The target is 2-aminomuconate deaminase from Enterobacterales.

Target sequence: MTSLKRINYPQLPTPGGPYVHAVRHGDLLYVSGLTAFATEAQGQAAAQQTQAILEQLATIAAEEGTNLKALIKIGVFLTDIAALPAVRPVLFDYFDGALPACSLMAVSALFSPQVSVEIEAIMAL

Starting nanobody, numbered sequentially rather than by an antibody scheme: QVQLVESGGGLVQTGDSLRLSCAASGRTDEVSAYGWFRQAPGKERELVAAIGAYSGKTYYADFAKGRFTISRDNAKNMLYLRMSSLKPEDTAVYYCAAMVGGIDLYDEEEYDYWGQGTQVTVSS

All structures and binding outcomes here are computed predictions, not experimental measurements.

Problem: How does the starting binder respond to S32H in CDR1, Y54W in CDR2 and G101R in CDR3?

Solution: The variant is predicted to bind worse and is set aside. H32 extends its packing from target P89 to F92 and D93. W54 keeps the backbone hydrogen bonds to target Q51 and D93 and adds packing, including against A47, but leaves P89. R101 finds no steady partner. Extra contact does not ensure improvement, and no single replacement can be blamed.

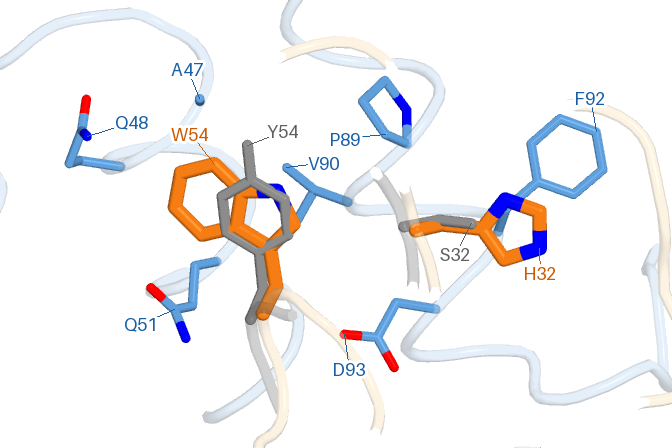
Y54W and S32H near target Q51, P89, F92 and D93, with old side chains gray, new ones orange and target residues blue. In every panel, a dashed line is a polar contact in that particular model; the text follows the consensus of the predictions, so the two can differ.

Problem: What does Y59H, in CDR2, do on its own?

Solution: It is predicted to boost binding greatly, giving the best design so far. Y59 both hydrogen-bonds to and packs against D96, in a target loop, while H59 keeps only the hydrogen bond. A smaller polar ring may suit this carboxylate, though the contacts do not explain so large a gain.

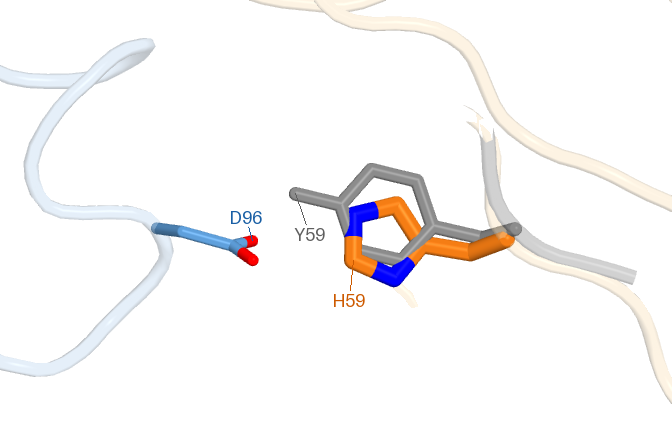
Y59H beside target D96.

Problem: With H59 in place, what follows from G52R, Y54S and S55D in CDR2?

Solution: A much weaker binder is expected, and the variant is dropped. It has no reliable pose, so explanations rest on the earlier contacts. Serine gives up the ring that lay against target P89 and V90. Binder S55 hydrogen-bonded to target D93, which an aspartate would probably repel, and arginine may crowd position 52.

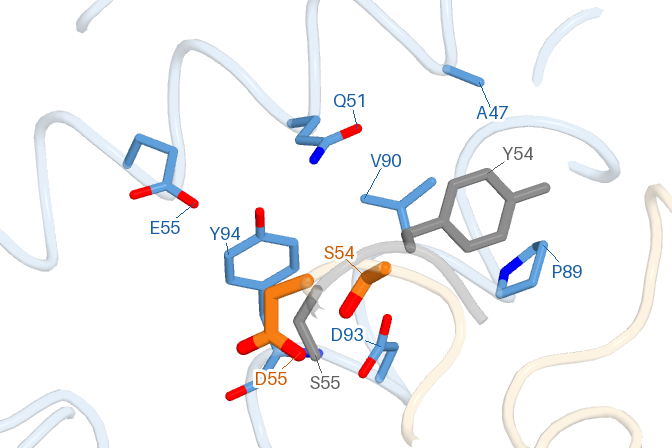
Y54S and S55D near target V90, D93 and Y94, overlaid on the earlier design's pose.

Problem: How does the best design so far fare with S32G in CDR1 and G102D in CDR3?

Solution: It is predicted to bind far worse, so neither replacement stays. The variant cannot be placed with confidence. Glycine removes the side chain that rested on target P89, while D102 may bring negative charge too near target D93 and D96.

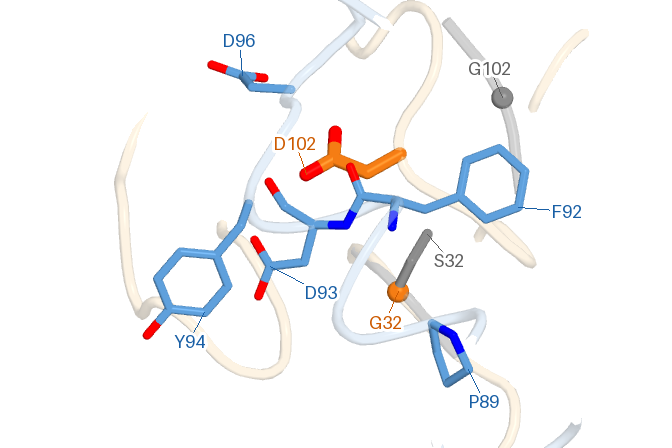
G102D and S32G near target P89, F92, D93 and D96, overlaid on the earlier design's pose.

Problem: What happens with G102L alone?

Solution: This replacement is predicted to diminish binding sharply and is not kept. Glycine only grazed target F92, whereas leucine packs against F92 and D96. However, neighbouring binder I103 loses its contact with target G97, suggesting that CDR3 shifts to accommodate the leucine.

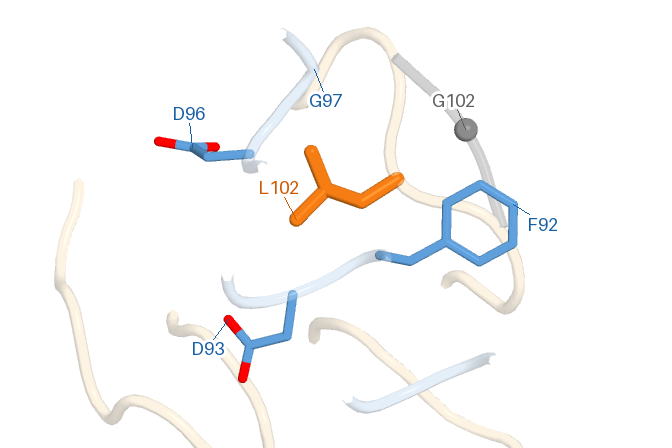
G102L beside target F92, D96 and G97.

Problem: What is the effect of V100R and L105V, both in CDR3?

Solution: The pair is predicted to bind better and becomes the best design so far. V100 only brushed target R88 and F92, while R100 forms a backbone hydrogen bond with R88. Both arginines are positive, so loop positioning is a likelier explanation than charge attraction. Position 105 remains in marginal contact with target D96, and the separate contributions are unknown.

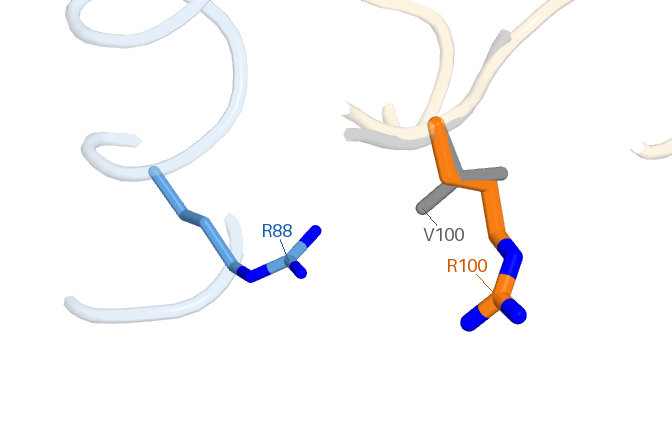
V100R beside target R88.

Problem: With R100 and V105 present, how does G102L fare?

Solution: The variant is expected to be a weaker binder and is discarded. L102 packs against target F92 and D96 and forms a main-chain hydrogen bond with G97, while binder Y54 gains packing on target D93. But binder R100 loses its bond to target R88, and I103 again leaves target G97. Leucine seems to gain contacts at its neighbours' expense.

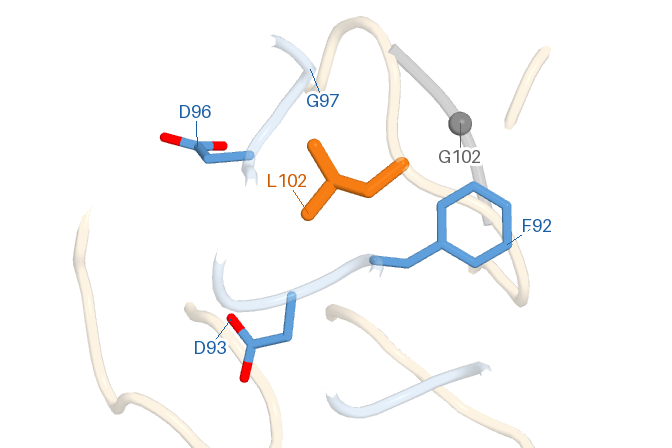
G102L near target F92, D93, D96 and G97.

Problem: What comes of combining the reversal R100V with Y106R in CDR3?

Solution: Together they are predicted to diminish binding, so R100 and Y106 stay. V100 loses the backbone hydrogen bond to target R88, and binder S32 loses packing against target D93. Position 106 has no steady target contact either way. This fits a useful role for R100, although Y106R could act indirectly.

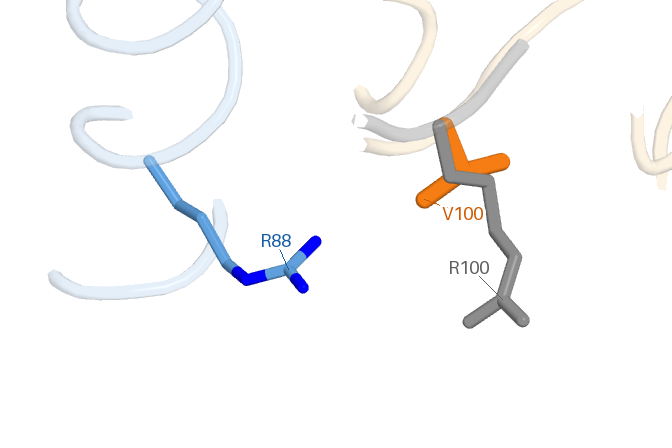
R100V beside target R88.

Problem: How do the adjacent CDR3 replacements G101E, G102T and I103L affect the design?

Solution: A stronger binder is expected, and all three carry forward. Where glycine offered little, E101 packs against target R88 and F92 and forms a salt bridge with R88. T102 packs against target F92 and D96 and bonds to G97, main chain to main chain. L103 rests on target L99, whereas I103 met G97. Binder S32 gains packing on target F92, and Y54 on D93, though binder R100 loses its hydrogen bond.

The new charge pair plausibly helps, and threonine may fit more easily than leucine did. Since L102 made similar contacts in a variant that fared worse, those contacts alone cannot explain the gain.

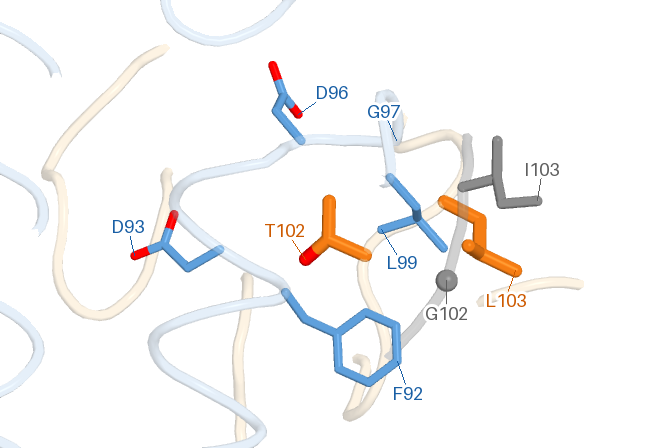
G102T and I103L near target F92, D96, G97 and L99.

Problem: Building on this design, what do E30R in CDR1 and Y54R and S55F in CDR2 do?

Solution: The variant is predicted to bind much worse and is rejected. No dependable pose emerges. Phenylalanine lacks the hydroxyl that S55 could offer target D93, and arginine may be a poor substitute for a ring against nonpolar P89 and V90. Binder E30 had little contact to lose.

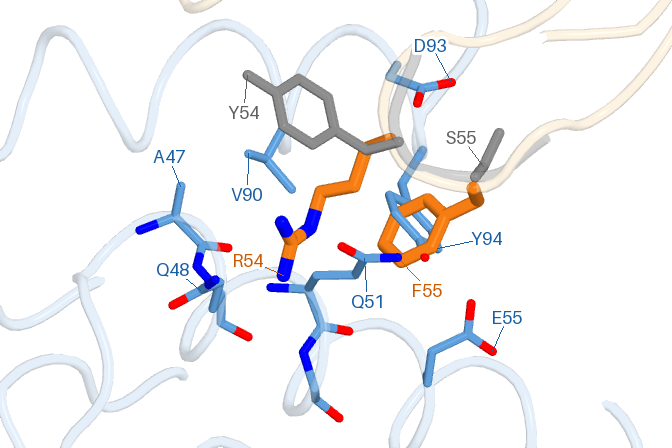
S55F and Y54R near target Q51, V90, D93 and Y94, overlaid on the earlier design's pose.

Problem: What results from A53L and H59F in CDR2, together with E101G in CDR3?

Solution: These are predicted to diminish binding severely, and none is retained. The pose is uncertain, but F59 cannot supply histidine's hydrogen bond to target D96, nor G101 the salt bridge to target R88. Leucine might also disturb the backbone bond from position 53 to target D93.

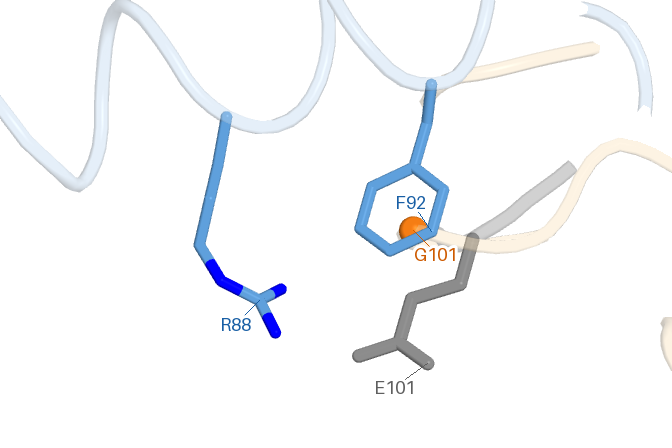
E101G near target R88 and F92, overlaid on the earlier design's pose.

Problem: How does the design take V31F and S32A in CDR1, plus A53T in CDR2?

Solution: It is expected to be a weaker binder, so the variant is left behind. F31 only skims target P89, as valine did. A32 still packs against target P89, F92 and D93, and T53 keeps the backbone bond to D93. Binder T102 trades packing on target D96 for a hydrogen bond to the F92 backbone. These modest shifts do not clearly explain the decline.

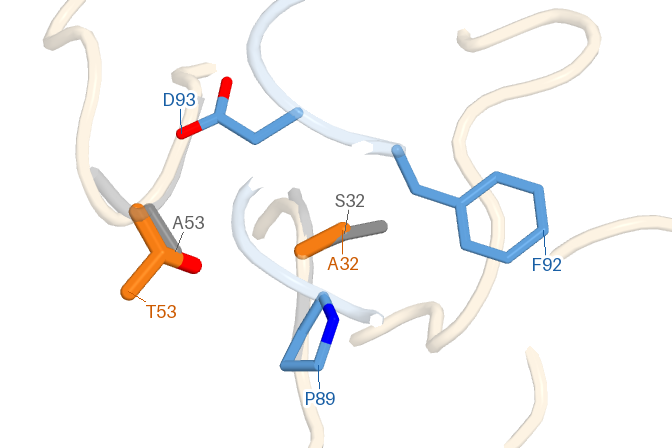
S32A and A53T near target P89, F92 and D93.

Problem: What do Y54I and K57R do in CDR2?

Solution: The pair is predicted to bind far worse and is not adopted. I54 still packs against target P89, V90 and D93, but only packs against Q51, where tyrosine had a backbone hydrogen bond. R57 keeps lysine's salt bridge to target D96 and remains near the like-charged target K69, yet loses packing on D96. Preserving hydrophobicity and charge appears insufficient, so shape may matter too.

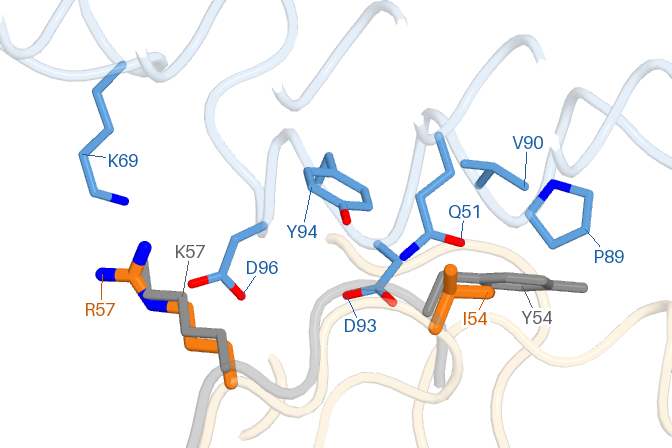
Y54I and K57R near target Q51, K69, V90, D93 and D96.

Problem: What is the outcome of A53N, Y54R and K57Y, all in CDR2?

Solution: The variant is expected to be a far weaker binder and is abandoned. It yields no trustworthy pose. Y57 cannot form a salt bridge with target D96, R54 gives up the aromatic ring, and N53 enlarges a residue whose backbone met target D93. Any of these could contribute.

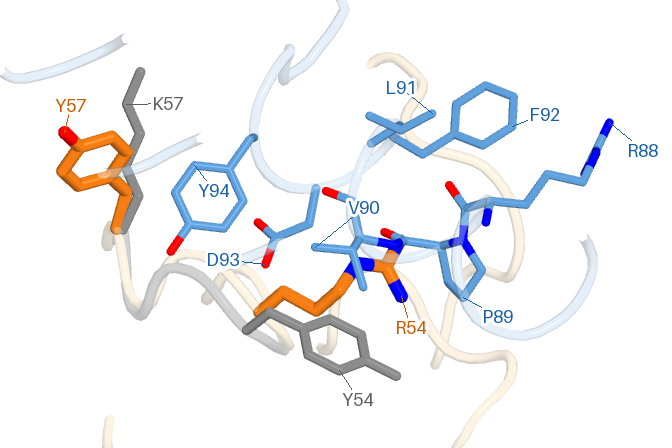
Y54R and K57Y near target P89, V90, D93 and Y94, overlaid on the earlier design's pose.

Problem: What does D29F, in CDR1, do alone?

Solution: It is predicted to diminish binding, so D29 stays. Aspartate lightly touched target P89, and phenylalanine merely brushes P85 and P89, probably leaving its ring exposed. Elsewhere, binder L103 gains packing on target F92, while K57 loses packing on target D96.

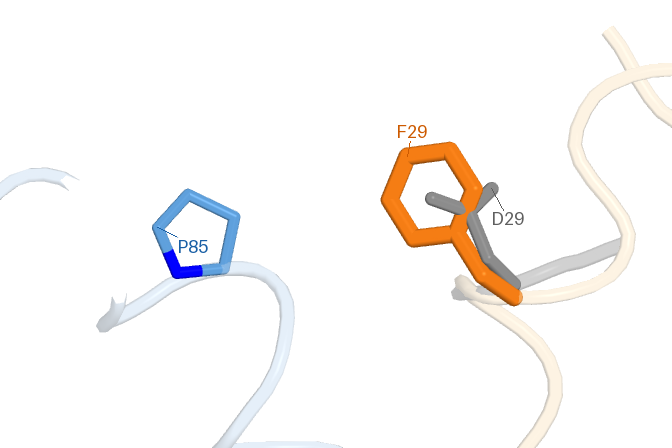
D29F beside target P85.

The best design overall carries Y59H, V100R, G101E, G102T, I103L and L105V. It is predicted to bind far better than the start, with a confidently modelled interface.

Final sequence: QVQLVESGGGLVQTGDSLRLSCAASGRTDEVSAYGWFRQAPGKERELVAAIGAYSGKTHYADFAKGRFTISRDNAKNMLYLRMSSLKPEDTAVYYCAAMRETLDVYDEEEYDYWGQGTQVTVSS

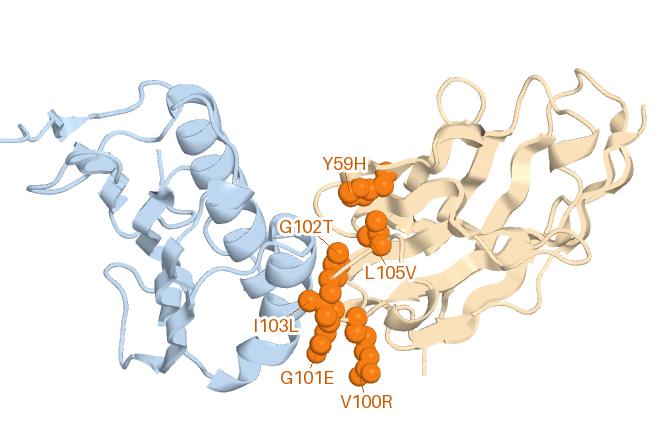
The final complex, with the target pale blue, the binder pale orange and side chains that differ from the start as orange spheres.

The predictions favor a binder that covers the target's helical surface from R88 to Y94 and the loop from D96 to L99. Small residues at binder positions 32 and 53, aromatic Y54 and hydroxyl-bearing S55 surround target D93, with Y54 also reaching target Q51, P89 and V90. Binder K57 supplies a positive charge to target D96, and H59 a hydrogen bond, with Y59H the only gain traced to a single replacement. In CDR3, the predictions favor acidic E101 opposite target R88, compact T102 by target F92 and G97, and hydrophobic L103 against target L99, alongside R100 and V105.

They disfavor leucine at binder position 102 and phenylalanine at 29. More tentatively, since these changes came in combinations, they argue against replacing Y54, S55 or K57, enlarging A53, and placing acidic side chains near target D93 and D96.